# Design review: a minibinder for the DUF1433 domain-containing protein of Listeria floridensis

Target sequence: MKNQEKELIQEQKPRIEKFLNYNFNNIKSISLTNTYTNPTGVVHIEGYINDDKKLWIDAAVSGKNGVEVVNVTNYIDDHYVKPQYRYKFKNVTDIETEEKAKKKESSSTTTPKKRTFSSRYLR

Starting binder sequence: MKEYFERRLETAERIVERYPGDEELRQLLNMFKRIYLSADDVEDYSDDLLADAVYLLDQIEERGAEN

The two are predicted to dock like this:
């Protein structure tokens, strides 16, 4: 039970960090403390940010993709949300899709692929 | 499904506006909006996440009725 809780937290922590850092400013540290199961049957991971337990966070773990959004206390919403995401957050799946698209765009370069090592040794 | 959530959201927003000093209502509404407004198509979310969203709406309405 406790090992399964730690494994779930460790598995989902990258997704939680991605959501928080993408959508909010001033995320200095993220502490994940425990899990619980909602009356809906959905497992949630609880924690807090910035070494302040009053700045709590709560992430539902979807059975399909894991964590998609992280709920935060009103104070975090009021003060830390990036202005461009105030009315529409990006979920983790969309962030990942955007990151893949940016990698593809930035890897399309006009810089030559100069491979002179092989041309030096003819077969 | 979008029509359903839009109607529930309108009701929830009226409840929160009616009781502006109730920070728990505002908290619950923000938690619902974080789920609902983060997807272009809410049907892309799994049924369990959608059940959590409905649960938040139910809690807003229950707390509103208790005020």
């Amino acid at each position: 039970m406790k090992n399964q809780e730690k494994e779930l937290i460790q598995e989902q922590k990258p997704r939680i960090e991605k959501f928080l850092n993408y959508n909010f400013n001033n995320i200095k540290s993220i502490s994940l403390t425990n899990t619980y199961t909602n009356p809906t049957g959905v497992v949630h991971i609880e924690g807090y940010i910035n070494d302040d337990k009053k700045l709590w966070i709560d992430a539902a773990v979807s059975g399909k993709n894991g964590v998609e959004v992280v709920n935060v206390t009103n104070y975090i919403d009021d003060h830390y949300v990036k202005p461009q995401y105030r009315y529409k957050f990006k979920n983790v799946t969309d962030i990942e899709t955007e990151e893949k698209a940016k990698k593809k765009e930035s890897s399309s370069t006009t810089t030559p692929k100069k491979r002179t090592f092989s041309s030096r040794y003819l077969r | 499904m979008k029509e359903y959530f839009e109607r529930r959201l309108e009701t929830a927003e009226r409840i929160v506006e009616r009781y502006p000093g109730d920070e728990e209502l505002r908290q619950l509404l923000n938690m619902f909006k974080r789920i609902y407004l983060s997807a272009d198509d809410v049907e892309d979310y799994s049924d369990d996440l959608l059940a959590d969203a409905v649960y938040l709406l139910d809690q807003i309405e229950e707390r509103g009725a208790e005020n």

All structures and binding effects described here were computed, and none was measured.

## 1. D48T

In the starting design, the first reference for comparison, Asp48 of binder helix 3 lay against target Val42 and hydrogen-bonded to the Gly63 backbone. With threonine there, predicted affinity decreased, and the swap was dropped. Thr48 bonded to the backbone of target Ser62 instead, and contacts with target Lys64, Val69 and Lys88 were lost elsewhere. A hydroxyl probably suits this loop less well than a carboxylate.

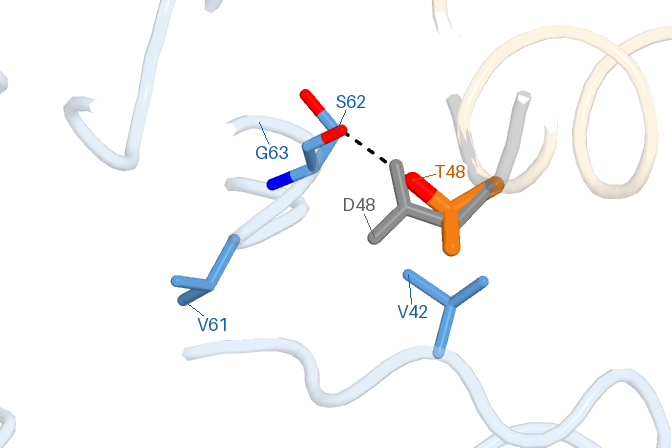
D48T beside target Val42, Ser62 and Gly63, with the old side chain gray, the new one orange and target residues blue. Throughout, dashed lines are the polar contacts of just the one model drawn; a bond that most other predictions lack is treated as absent in the text.

## 2. D48K

Lysine reversed the charge of binder Asp48, beside target Val42 and Gly63. This design was a poorer predicted binder than the reference. Lys48 rested on target Val42 and Ser62 without bonding to Gly63, plausibly because its ammonium group cannot accept a backbone hydrogen bond.

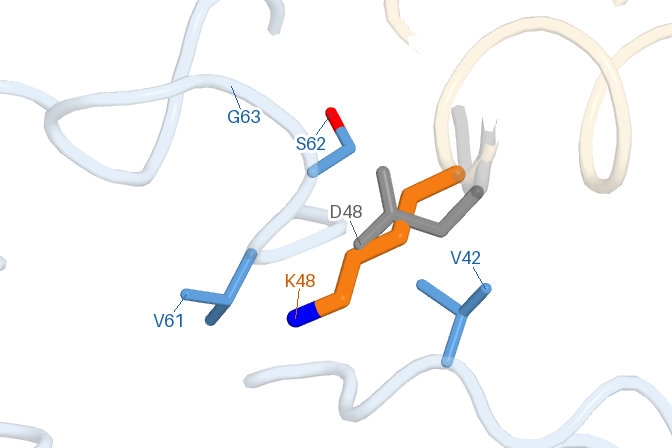
D48K with target Val42, Ser62 and Gly63.

## 3. L37F

Phenylalanine replaced Leu37 of binder helix 2, whose backbone hydrogen-bonded to target Lys88. Computed binding was essentially unchanged, so the reference stood. Phe37 only grazed target Tyr87, Lys88 and Phe89, suggesting that the ring found little surface to bury.

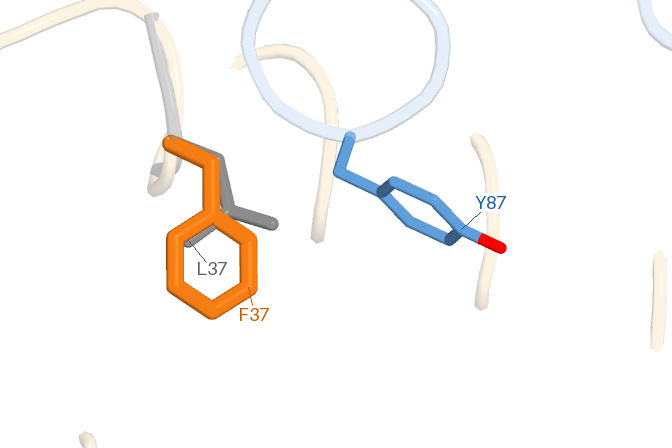
L37F near target Tyr87.

## 4. D44W

Binder loop residue Asp44, bonded through its backbone to target Lys64, became tryptophan. The predicted effect was neutral, and the swap was not kept. Trp44 preserved that bond and lay against target Glu68, Asn91 and Thr93, but binder Tyr45 lost its Glu68 packing and Asn91 hydrogen bond. Gains and losses may have cancelled.

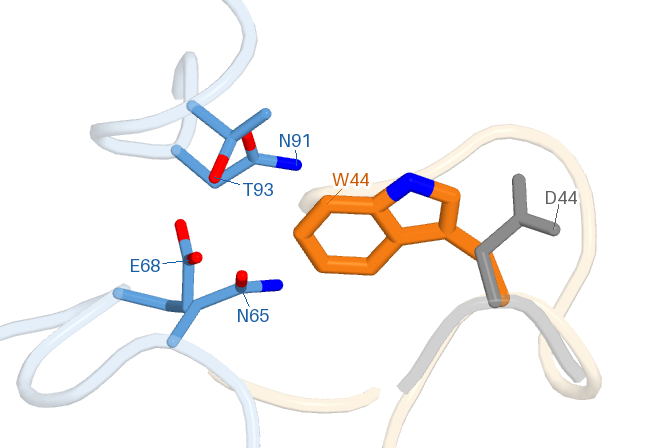
D44W with target Glu68, Asn91 and Thr93.

## 5. M31Q/D52E

This design changed binder Met31, which touched target Asn71 from helix 2, and binder Asp52, which met target Val42 from helix 3 and hydrogen-bonded to Asn38, Thr40 and His44. Predicted affinity increased, and the design became the reference.

Gln31 still touched target Asn71. Glu52 kept the hydrogen bonds and added packing against target Thr40 and His44, while binder Asp48 gained a bond to target Ser62. Glutamate's extra reach may seat it better in this polar patch, but neither swap was tested alone.

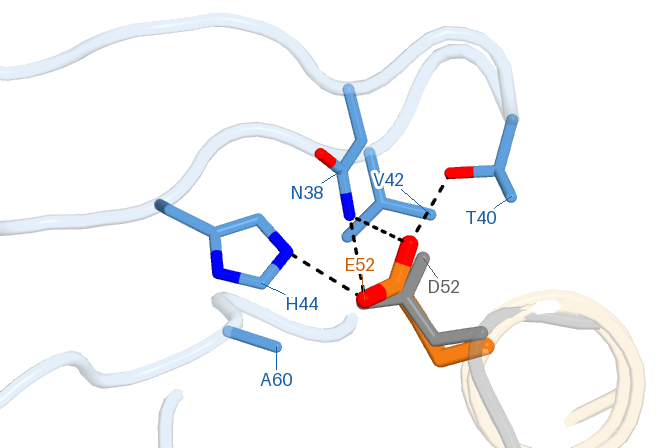
D52E among target Asn38, Thr40, Val42 and His44.

## 6. D48E

Glutamate lengthened binder Asp48, now hydrogen-bonded to target Ser62 and the Gly63 backbone. Computed binding went down, and aspartate stayed. Glu48 touched target Val42 but made neither bond. Charge alone seems insufficient: the loop apparently needs the carboxylate at aspartate's shorter distance.

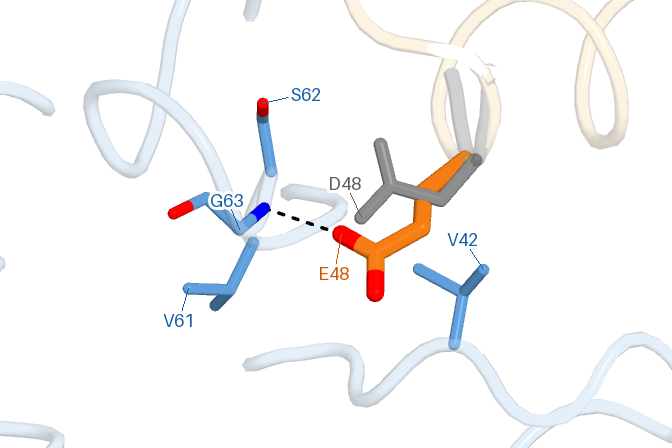
D48E with target Val42, Ser62 and Gly63.

## 7. Q27N

Asparagine shortened Gln27 of binder helix 2, which contacted target Trp56, Thr73 and Asn74 and bonded to the backbones of Val72 and Asn74. The predicted effect was positive, giving a new reference.

Asn27 retained the Trp56 and Asn74 packing and the Val72 bond, and now bonded to the side chain of target Asn74. Binder Gln31 gained a hydrogen bond to target Asn71, while binder Asn30 lost its bond to Asn74. The shorter amide may let the helix settle better against this surface.

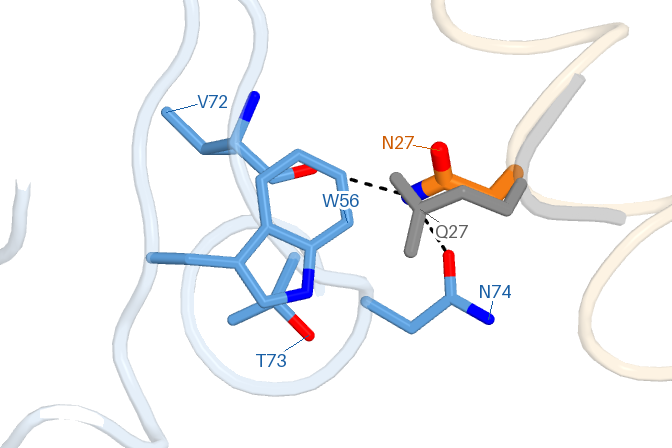
Q27N with target Trp56, Val72, Thr73 and Asn74.

## 8. L49K

Leu49 of binder helix 3, resting against target Ser62 and Glu68, became lysine. Predicted affinity decreased sharply, and the swap was discarded. The complex could not be modelled reliably, so no contacts explain the result. One possibility is that a long, charged side chain is hard to accommodate here, even near Glu68.

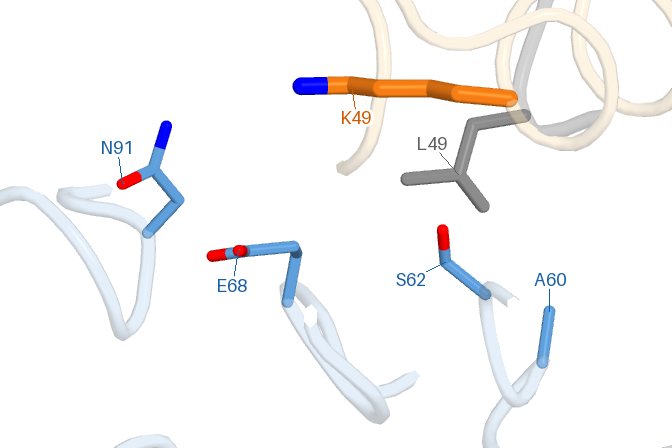
L49K laid onto the reference pose, with target Ala60, Ser62, Glu68 and Asn91.

## 9. A51L

Leucine enlarged Ala51 of binder helix 3, which scarcely reached target Thr40. Computed binding held about level, and alanine stayed. Leu51 did pack against Thr40, but that contact with a small polar residue apparently added little.

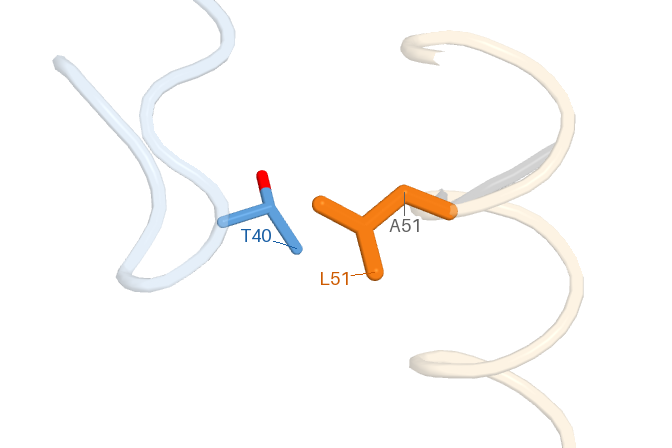
A51L beside target Thr40.

## 10. R26L/N27S

Neighbors in binder helix 2 changed together. Arg26 had touched target Asn74 and formed a salt bridge with Asp78, while Asn27 had engaged target Trp56, Val72 and Asn74. The result was a far poorer predicted binder, and the reference stood.

Leu26 kept only the Asn74 packing, Ser27 hardly reached the target, and binder Gln31 lost its bond to target Asn71. The missing polar interactions probably explain the drop, though the swaps' separate shares are unknown.

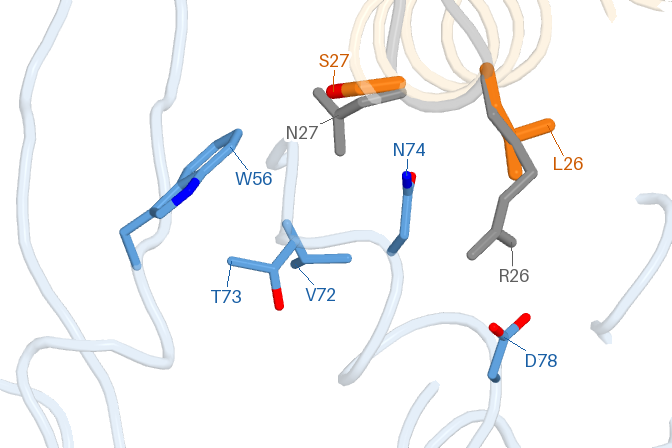
R26L/N27S with target Trp56, Val72, Asn74 and Asp78.

## 11. A51S

Serine added a hydroxyl to binder Ala51, at the fringe of target Thr40. Predicted affinity hardly moved, leaving the reference in place. Ser51 also made only glancing contact, so its hydroxyl seemingly found no partner on the target.

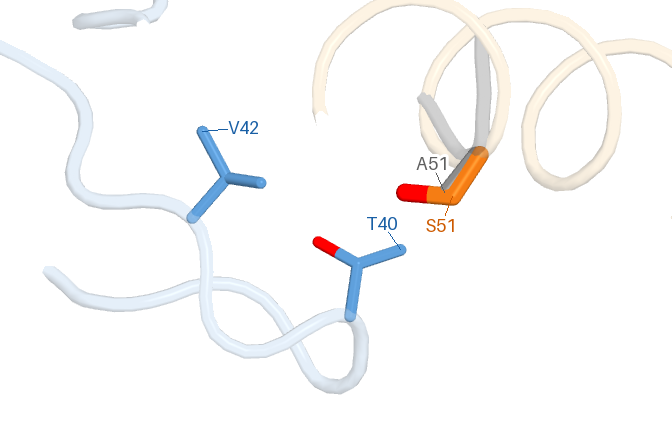
A51S near target Thr40 and Val42.

## 12. Y45F/Y55K

This design replaced binder Tyr45, a loop residue that lay against target Glu68 and Asn91 and hydrogen-bonded to the latter, and binder Tyr55, which covered target Pro39 and Thr40 from helix 3. Computed binding went down steeply, and neither swap was kept.

Phe45 had no lasting target contact, Lys55 merely brushed target Asn38, and binder Ser46 and Asp48 lost their bonds to the side chain of target Ser62. Aromatic rings pack well on proline, so losing Tyr55 is a plausible cause, but it was not isolated.

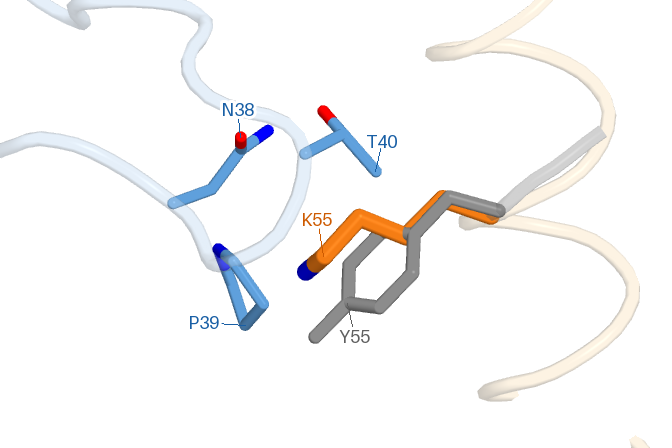
Y55K with target Asn38, Pro39 and Thr40.

## 13. S38N/A51L

Ser38 of binder helix 2, which touched target Phe89 and bonded through its backbone to Asn91, became asparagine, while binder Ala51, near target Thr40, became leucine. The predicted effect was negative, and both were dropped. Asn38 traded serine's contacts for a bond to the Phe89 backbone, and Leu51 only skimmed Thr40. Since A51L alone had been neutral, S38N was the likelier cause, perhaps through its added bulk.

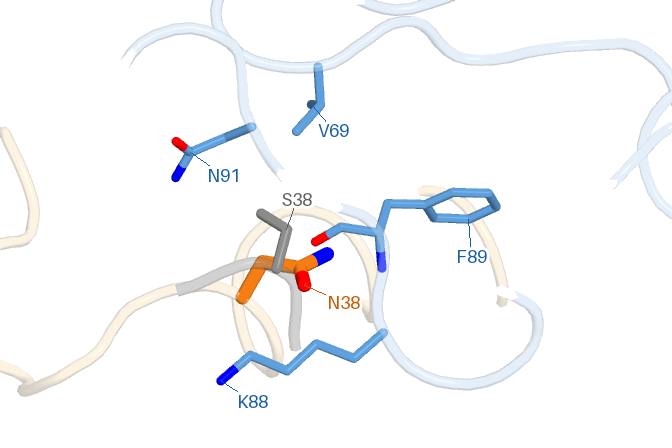
S38N with target Lys88, Phe89 and Asn91.

## 14. I35Y

Tyrosine replaced Ile35 of binder helix 2, which made marginal contact with target Val69. The swap was expected to hurt binding and was not retained. Tyr35 packed against Val69, and binder Glu52 reached target Ala60. These added contacts do not explain the decline.

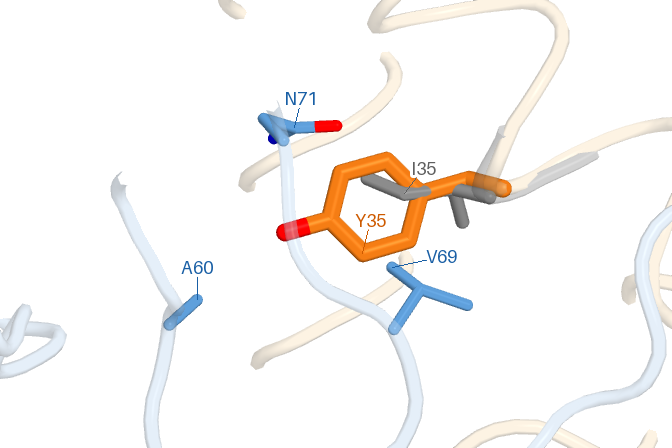
I35Y with target Ala60, Val69 and Asn71.

## 15. L49A

Alanine trimmed binder Leu49, which contacted target Ser62 and Glu68. Predicted affinity stayed about the same, and leucine remained. Ala49 hardly met Ser62 and binder Tyr45 loosened its hold, but binder Ser46 gained a bond to the target Ser62 backbone and Ala51 closed on target Thr40. Such adjustments may compensate for a smaller side chain, although lysine had not been tolerated.

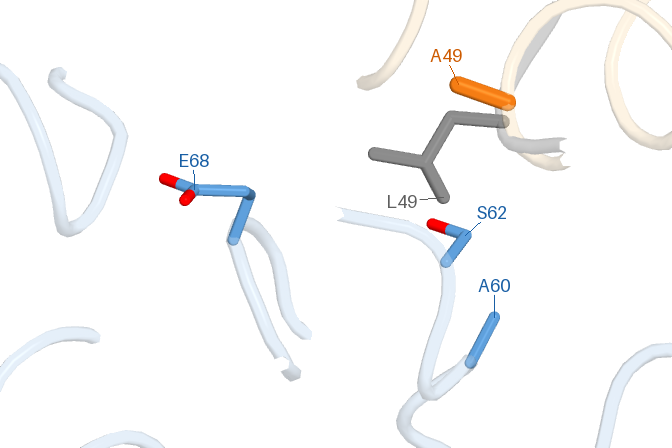
L49A with target Ala60, Ser62 and Glu68.

## 16. Y45L

Leucine replaced binder Tyr45, the loop residue touching target Glu68 and hydrogen-bonded to Asn91. Computed binding went up, making this design the reference.

Leu45 made no persistent target contact. Binder Ala51 and Glu52 gained packing on target Thr40 and Ala60, respectively, while target Ser62 lost its bond from Asp48 and its packing from Leu49. Removing the ring may have let helix 3 settle differently, though the contacts offer no firm explanation.

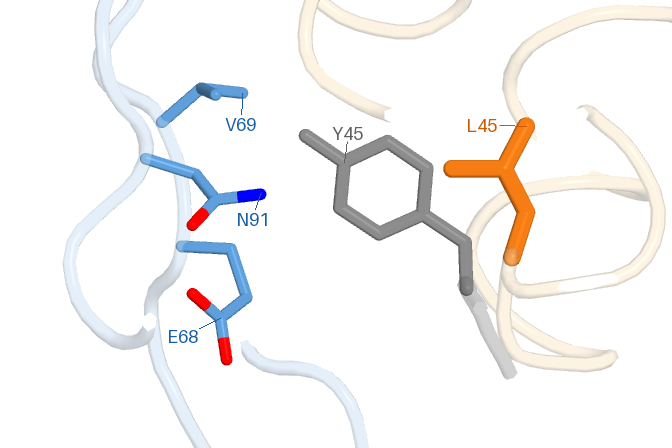
Y45L with target Glu68, Val69 and Asn91.

## 17. E52S

Serine replaced binder Glu52, which hydrogen-bonded to target Asn38, Thr40 and His44 and lay against Val42, His44 and Ala60. The predicted effect was strongly negative, so glutamate stayed. Ser52 only grazed Val42, and binder Ser46 and Asp48 lost their bonds to target Ser62 and Gly63. Serine was probably too short to anchor helix 3 here.

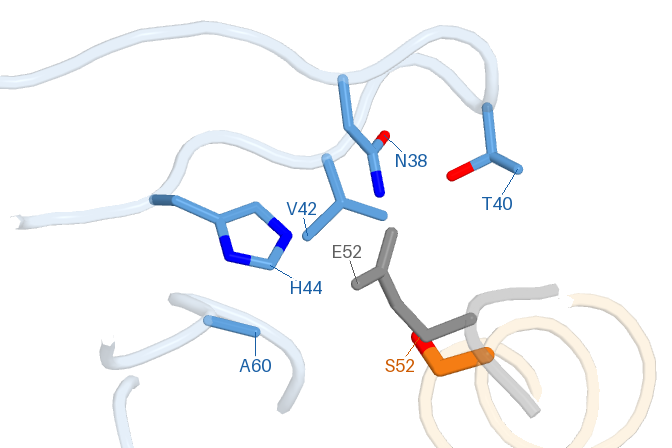
E52S with target Asn38, Thr40, Val42, His44 and Ala60.

## The final design and what the target favors

The best design carried Q27N/M31Q/Y45L/D52E. It was a far better predicted binder than the start, with a confidently modelled interface.

Final binder sequence: MKEYFERRLETAERIVERYPGDEELRNLLNQFKRIYLSADDVEDLSDDLLAEAVYLLDQIEERGAEN

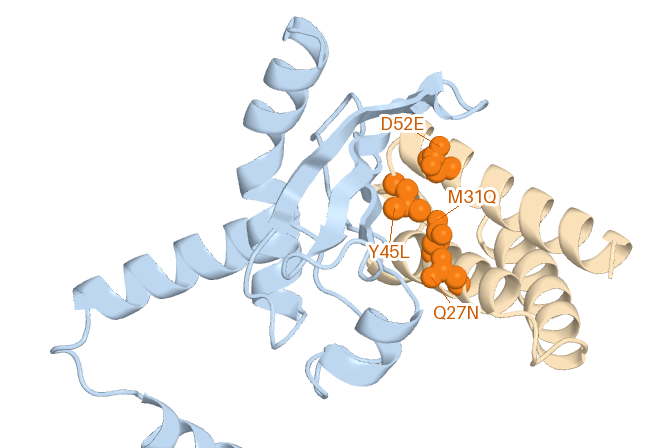
The whole final complex, with the target pale blue, the binder pale orange and side chains that differ from the start as orange spheres.

On binder helix 2, the predictions favored a short amide at position 27 against target Trp56, Val72 and Asn74. The best design also placed Gln31 on target Asn71, paired Arg26 with target Asp78, and used Arg34, never varied, to bridge to target Asp77 while lying against Phe19, Val69 and Phe89.

On binder helix 3, they favored acids of suitable length: aspartate at 48 for the target Gly63 backbone, and a carboxylate at 52, glutamate in the best design, for target Asn38, Thr40 and His44. Tyr55 supplied a ring over target Pro39. In the binder loop, leucine was preferred to tyrosine at 45.

The predictions argued against threonine, lysine or glutamate at binder position 48, lysine at 49, serine at 52, tyrosine at 35 and probably asparagine at 38, as well as the pairs R26L/N27S and Y45F/Y55K. Extra bulk at 37, 44 or 51 brought no computed benefit.